# Side-chain replacements in an antibody Fv modelled against a DUF3820 family protein

The starting design is an antibody Fv whose heavy chain (HC) and light chain (LC) sit across helices and loops of a DUF3820 family protein from Pseudomonadota.

Target sequence: MNPEKLKLLVAREMPFGKYQGRLLADLPGDYLNWFARQGFPAGELGSLLALMHEIDHNGLSALLDPLRTRPREPLRPGPSKTPIRFN

Starting design: VH: EVQLVESGGGLVQPGGSLRLSCAASGFTISSYGMHWVRQAPGKGLEWVASIDTYNGKTYYADSVKGRFTISADTSKNTAYLQMNSLRAEDTAVYYCARTDDYLKMYWGQGTLVTVSS VL: DIQMTQSPSSLSASVGDRVTITCRASQRDEYDDNVAWYQQKPGKAPKLLIYSVSRLQSGVPSRFSGSRSGTDFTLTISSLQPEDFATYYCQQLMNHDTLTFGQGTKVEIK

This is the structural model for those sequences.
């Protein structure tokens, strides 16, 4: 398991689709399963989605929690990239 | 600035071979999907082949399987299409294209391949 | 496999007309929102107009819009301009193993 790829899961946002703007680590399992059936995108993004699918499928998502730089929060409908602040 | 420049098109006899090149600049091809799309004179766009340059997987339209080979050389930032056993119906403008993480396609200007006796 | 059936194959219109072009996907998927629309003029490469169903590409005039109803994806030109006479293609982007284009719609001057 590549630790630098794991950090990307909690840093990179989904660039398209129904959950655009969510961290890759916060994508719903059904969406990841859909990619597994249809095929993952080309490139590094596809490899990260495939990794996240394996982590989610094995119930290992909590292992990502120490790597997070911000608290988990559901995105509102529509595009939003504004970080949540607790100050 | 993202640019894709195709080269290697020309006139070739049926049964012949041709290699197309797609030189990329303004981005590194190693993280993207690269594609060849063709357009026969007066016809629509037809996907030909794709390569995921990150994992090396390749994909082909049924009309070209076994005859065409897509490849990439990341050290030269260039994608290729090797075309063998060419037929008259392969006559088209061949476009190189790239898909980014937003699934947007960026296109070259095309190179003409004419397969004729 | 998802197939995109584009209609009409051609249309004639005048400057100022509202123009609507439709692509129908052969099946619906809950997450299948990655349809793009392209404009092509003779001798030129296709130009991206709309991506992700309805998102306008930078530099594209706001008279172009995209929408979805069920399996029907629609490109609309609200007031046709002289530079809009071209051929238009839809594309399904989520099937990266096989890219799928609609057959094209030629928009001609009336």

Numbering runs sequentially along each chain, not by an antibody scheme. All structures and effects come from comparing computed models, and none has been measured.

In CDR-H2, HC D52 and Y54 cover target A42, G43, E44 and S47. In CDR-H3, HC D101 forms a salt bridge with target R12, HC Y102 rests against P15, and HC L103 meets F16. CDR-L1 lies along target K18, Y19, D30, Y31 and W34, while CDR-L3 reaches F35 and G39. Each step modifies the incumbent, the best design so far, and is compared with it.

## Step 1: HC T58I, LC H96F

With HC T58I and LC H96F, the modelled interaction gets much stronger. In CDR-L3, LC H96 meets only target G39, whereas phenylalanine also reaches F16, W34, F35, F40 and P41. A nonpolar ring plausibly suits this aromatic patch better than polar histidine.

HC 58 makes no lasting contact in either form. The pose also shifts, and HC N55 gains a hydrogen bond to the target G43 backbone. The phenylalanine is the likelier cause, though it is not tested alone. Both replacements enter the incumbent.

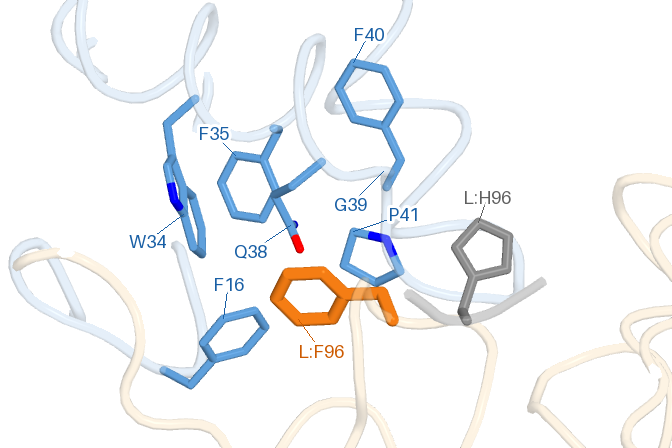
LC H96F beside target F16, W34, F35 and P41, with the old side chain gray, the new one orange and target residues blue. Only one of the repeated predictions is pictured each time, with dashes for its possible hydrogen bonds; the text counts only contacts that most of the models share.

## Step 2: HC G33E, LC Y31W, LC F96E

Combining HC G33E, LC Y31W and LC F96E is expected to give a far weaker binder. No reliable pose emerges, so only the former contacts offer clues. Glutamate at LC 96 would bring charge into the aromatic patch. The other replacements add bulk where HC G33 grazes target A42 and LC Y31 lies against target K18, Y31 and W34.

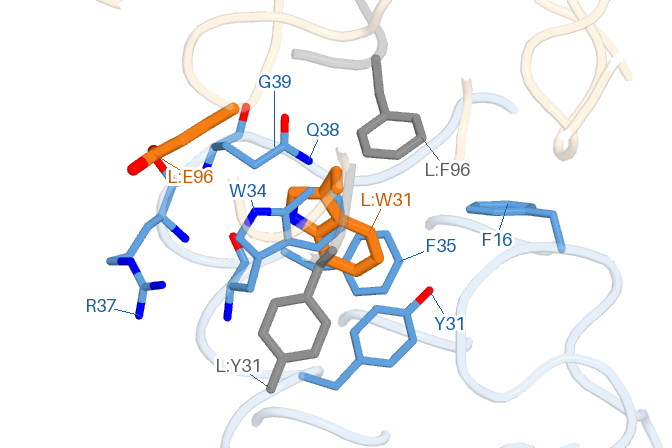
LC Y31W and F96E, overlaid on the earlier pose, near target F16, Y31, W34 and F35.

## Step 3: HC S31G, HC N55Q, LC E30G

The modelled interaction weakens with HC S31G, HC N55Q and LC E30G. Glycine at LC 30 removes a salt bridge to target K18, while HC 31 remains marginal. The longer HC Q55 hydrogen-bonds to the backbone of target P41 as well as G43, and reaches G46 and S47. The lost charge pair or an accompanying shift in pose may outweigh these additions.

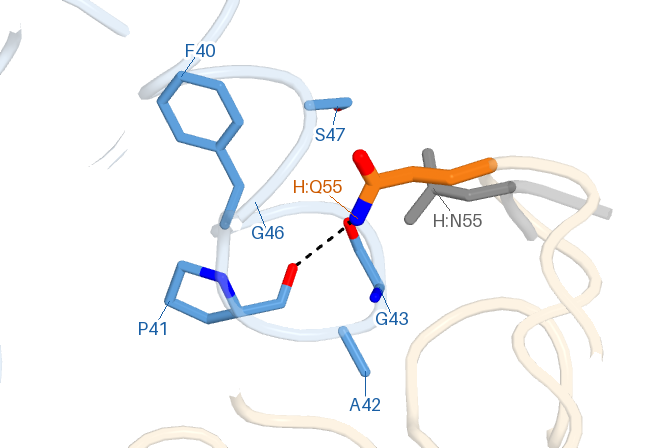
HC N55Q beside target P41, G43, G46 and S47.

## Step 4: LC R55N, LC N95G

LC R55N with LC N95G leaves the modelled interaction about the same. The CDR-L2 hydrogen bond from LC R55 to target Q20 disappears, suggesting that it contributes little. LC 95 only skims target Q38 and G39 in either form. The incumbent stays.

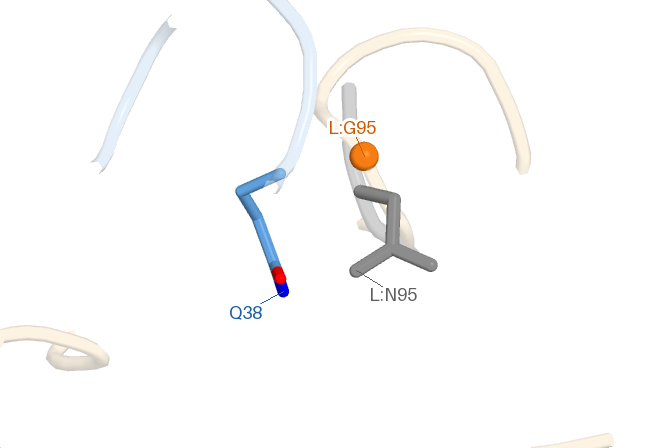
LC N95G beside target Q38.

## Step 5: HC S31D, LC E30W, LC Y31V

A much weaker binder is expected from HC S31D, LC E30W and LC Y31V. The model finds no dependable placement. Tryptophan cannot reproduce the salt bridge to target K18, and valine lacks the ring that lies against target Y31 and W34. These CDR-L1 changes seem likelier causes than the one at peripheral HC 31.

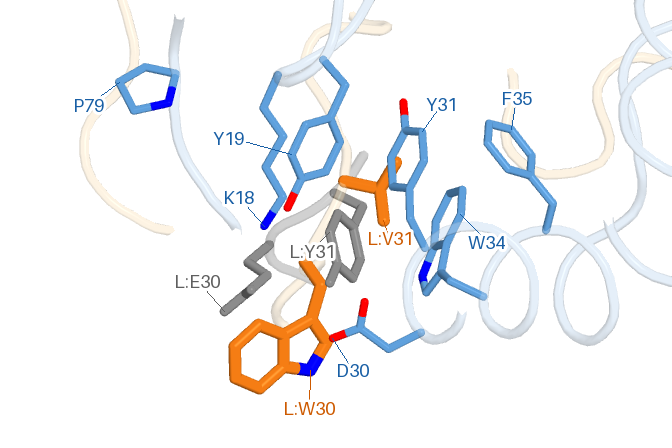
LC Y31V and E30W near target K18, Y19, Y31 and W34.

## Step 6: LC D29E, LC F96V

After LC D29E and LC F96V, the modelled interaction gets weaker. Valine keeps target F40 and P41 but loses F16, W34, F35 and G39, consistent with a side chain too short to span the patch. LC E29 loses the aspartate's hydrogen bond to target W34. LC E30 also gives up target K18 and approaches the like-charged D30, and the HC N55 hydrogen bond disappears.

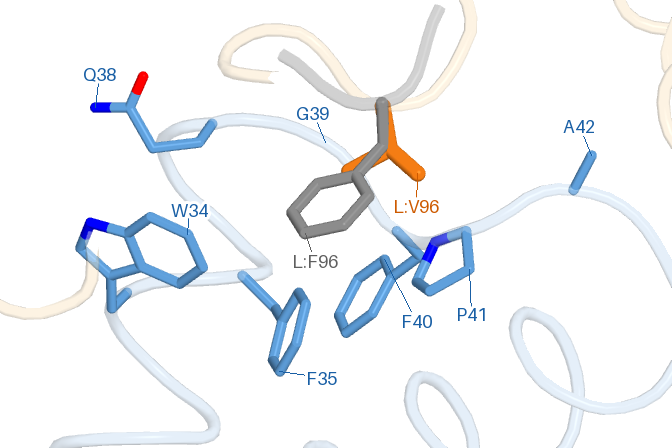
LC F96V beside target W34, F35, F40 and P41.

## Step 7: HC G33L, HC Y54F, LC F96I

The variant carrying HC G33L, HC Y54F and LC F96I is expected to be a far weaker binder. Isoleucine retains only target F16 and P41, so hydrophobicity alone may not suffice at LC 96. HC 54 loses its hydroxyl and its contact with target S47. HC L33 settles against target A42 without rescuing the combination.

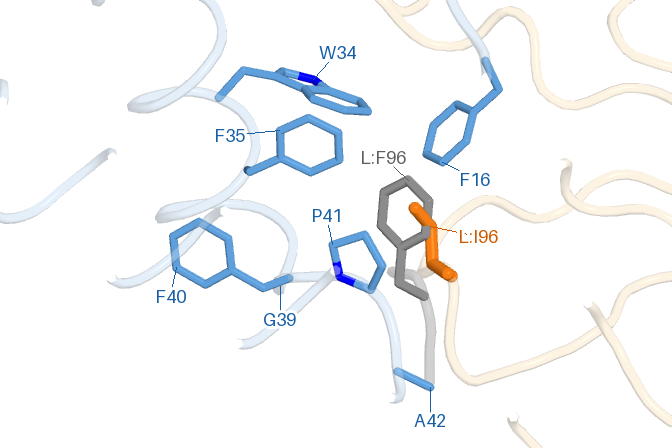
LC F96I beside target F16, W34, F35 and P41.

## Step 8: HC Y54F, HC D101A, HC L103F

HC Y54F, D101A and L103F weaken the modelled interaction sharply. The complex has no trustworthy pose. Alanine cannot pair with target R12, a larger ring at HC 103 may crowd F16, and HC 54 again lacks its hydroxyl. Their contributions cannot be separated.

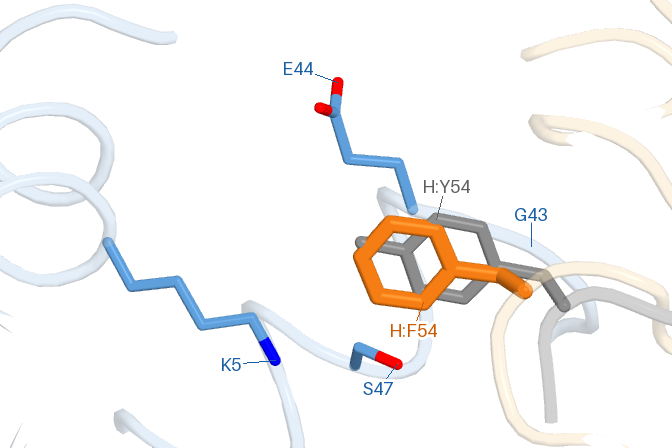
HC Y54F near target K5, G43, E44 and S47.

## Step 9: HC D101N, LC F96E

Pairing HC D101N with LC F96E makes the modelled interaction much weaker. Placement is again uncertain. Asparagine preserves the size of aspartate but not the charge that complements target R12, and glutamate would be costly to bury among the target's aromatic rings. Either could explain the decline.

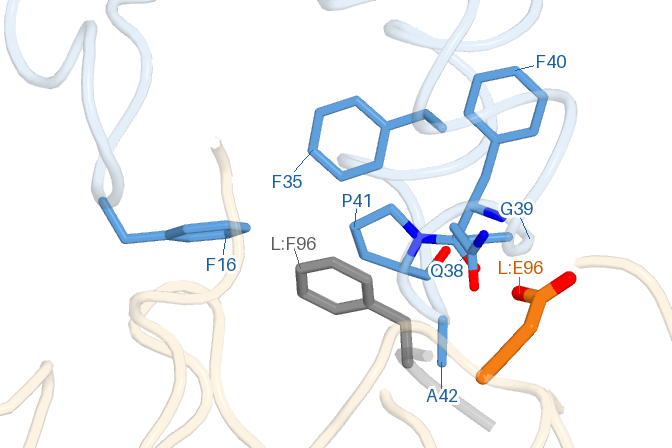
LC F96E near target F16, F35, F40 and P41.

## Step 10: HC D52E, LC S52M, LC F96K

With HC D52E, LC S52M and LC F96K, the Fv is expected to be a much weaker binder. No convincing pose is found. Positive charge may suit the aromatic patch no better than negative charge. Lengthening HC D52 could also disturb its hydrogen bond to the target G43 backbone, and methionine adds bulk where LC S52 brushes F16.

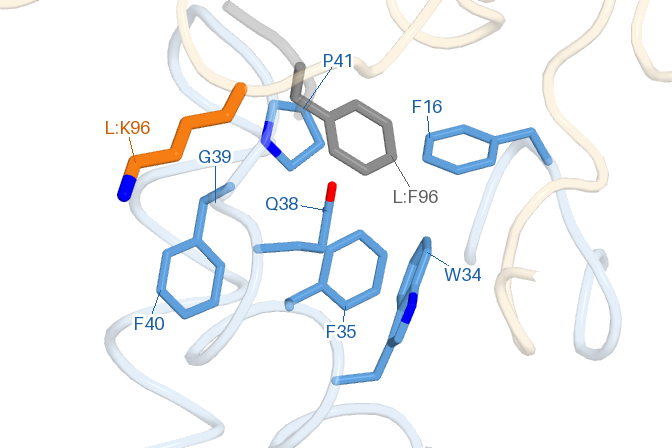
LC F96K, overlaid on the earlier pose, near target F16, W34, F35 and P41.

## Step 11: HC L103V, LC D33H

The modelled interaction becomes far weaker under HC L103V and LC D33H. Valine still meets target F16, while LC 33 trades faint contact with G17 and K18 for faint contact with W34. These local changes explain little. The pose shifts, however, separating LC E30 from target K18, HC N55 from G43 and HC D101 from L45, so the original residues may help position the loops.

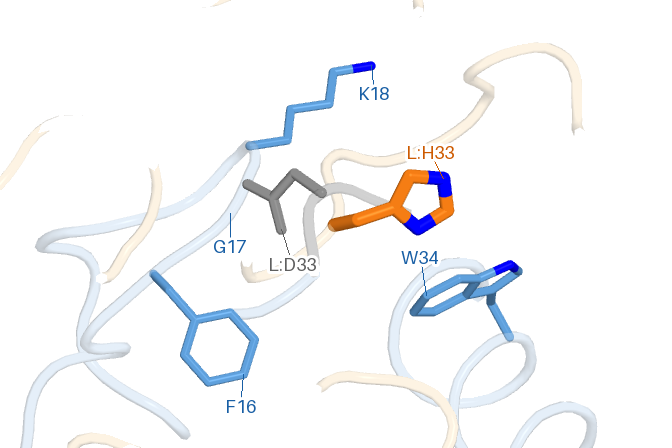
LC D33H near target F16, G17, K18 and W34.

## Step 12: HC D52N, HC N55R, HC L103F

HC D52N, N55R and L103F together are expected to yield a far weaker binder. Its position on the target is unresolved. Both short CDR-H2 side chains that hydrogen-bond to the target G43 backbone are altered, and bulky arginine may fit that loop poorly. Crowding of target F16 by HC F103 is another possibility.

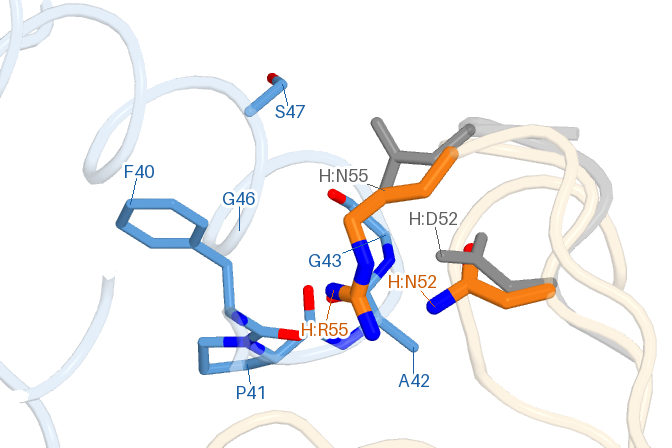
HC N55R and D52N, overlaid on the earlier pose, near target P41, A42, G43 and S47.

## Step 13: HC G56D, HC Y102E, LC D97A

Introducing HC G56D, HC Y102E and LC D97A makes the modelled interaction stronger. HC 102 goes from resting against target P15 to scarcely reaching it, and neither HC 56 nor LC 97 makes steady contact before or after. LC D29 gains a hydrogen bond to target Q38, but the contacts at the replaced positions do not explain the improvement. All three replacements enter the incumbent.

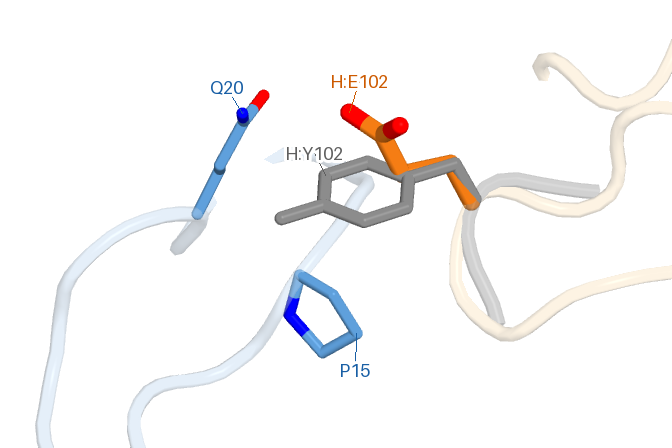
HC Y102E near target P15 and Q20.

## Step 14: HC T53V, HC T99E, LC N95G

HC T53V, HC T99E and LC N95G produce essentially no change in the modelled interaction. HC 53 stays off the target, and HC E99 just reaches A42. LC N95 lies against target Q38 in this incumbent; glycine loosens that contact, and the LC D29 hydrogen bond to Q38 is lost. None of the replacements is kept.

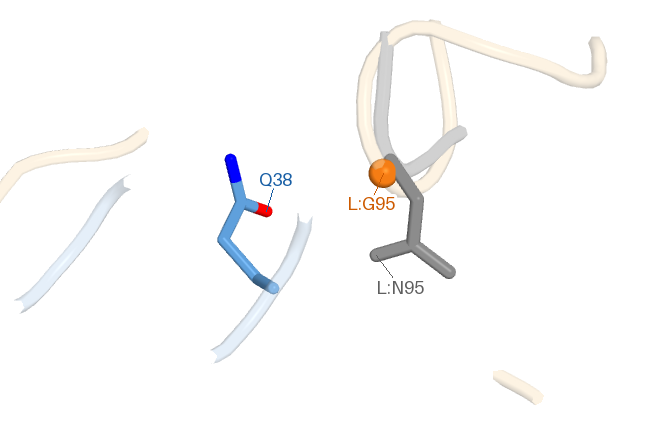
LC N95G next to target Q38.

## Step 15: HC S31D, LC N95G

The design with HC S31D and LC N95G is expected to bind about as well as the incumbent, which is retained. HC 31 skirts target A42, G43 and E44 in both forms, and LC G95 again has only light contact around Q38. Tolerance of HC S31D here supports the inference that the CDR-L1 replacements drove the loss in step 5.

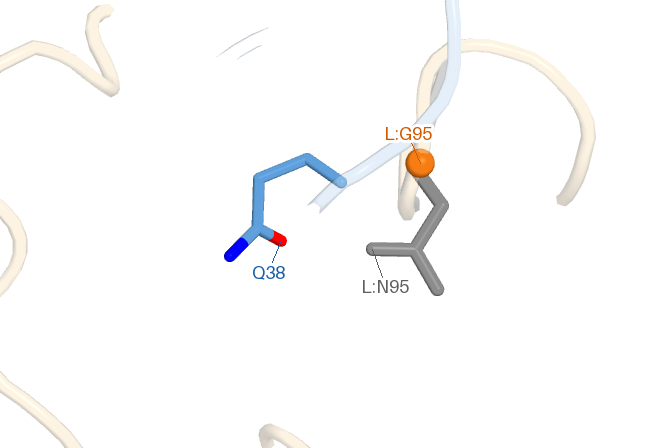
LC N95G and the neighbouring target Q38.

## Final design and target preferences

The best design comes from step 13 and carries HC G56D, T58I and Y102E with LC H96F and D97A. It is expected to be a much stronger binder than the start, although its predicted interface is only moderately certain.

Final design: VH: EVQLVESGGGLVQPGGSLRLSCAASGFTISSYGMHWVRQAPGKGLEWVASIDTYNDKIYYADSVKGRFTISADTSKNTAYLQMNSLRAEDTAVYYCARTDDELKMYWGQGTLVTVSS VL: DIQMTQSPSSLSASVGDRVTITCRASQRDEYDDNVAWYQQKPGKAPKLLIYSVSRLQSGVPSRFSGSRSGTDFTLTISSLQPEDFATYYCQQLMNFATLTFGQGTKVEIK

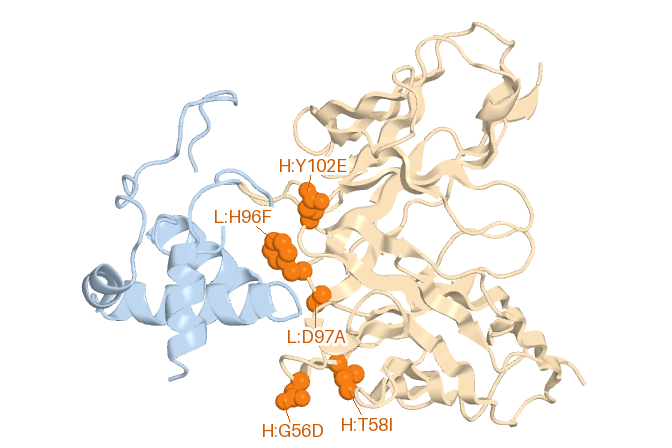
The final complex, with the target pale blue, the binder pale orange and side chains that differ from the start as orange spheres.

Because replacements come in groups, preferences at single positions remain inferences. The predictions chiefly favor phenylalanine at LC 96, spanning target F16, W34, F35, F40 and P41. Around it, they favor tyrosine at LC 31 against target Y31 and W34, aspartate at LC 29 to hydrogen-bond with W34, and leucine at HC 103 against F16. They also favor an acidic HC 101 facing target R12, the short polar HC D52 and N55 at the G43 backbone, and tyrosine at HC 54 beside E44 and S47.

HC 31, LC 55 and LC 95 appear tolerant of the replacements tried, and HC 102 need not be aromatic. The predictions argue against charged or aliphatic side chains at LC 96, added bulk at HC 33, and removal of the acidic groups at HC 101, LC 30 and LC 33.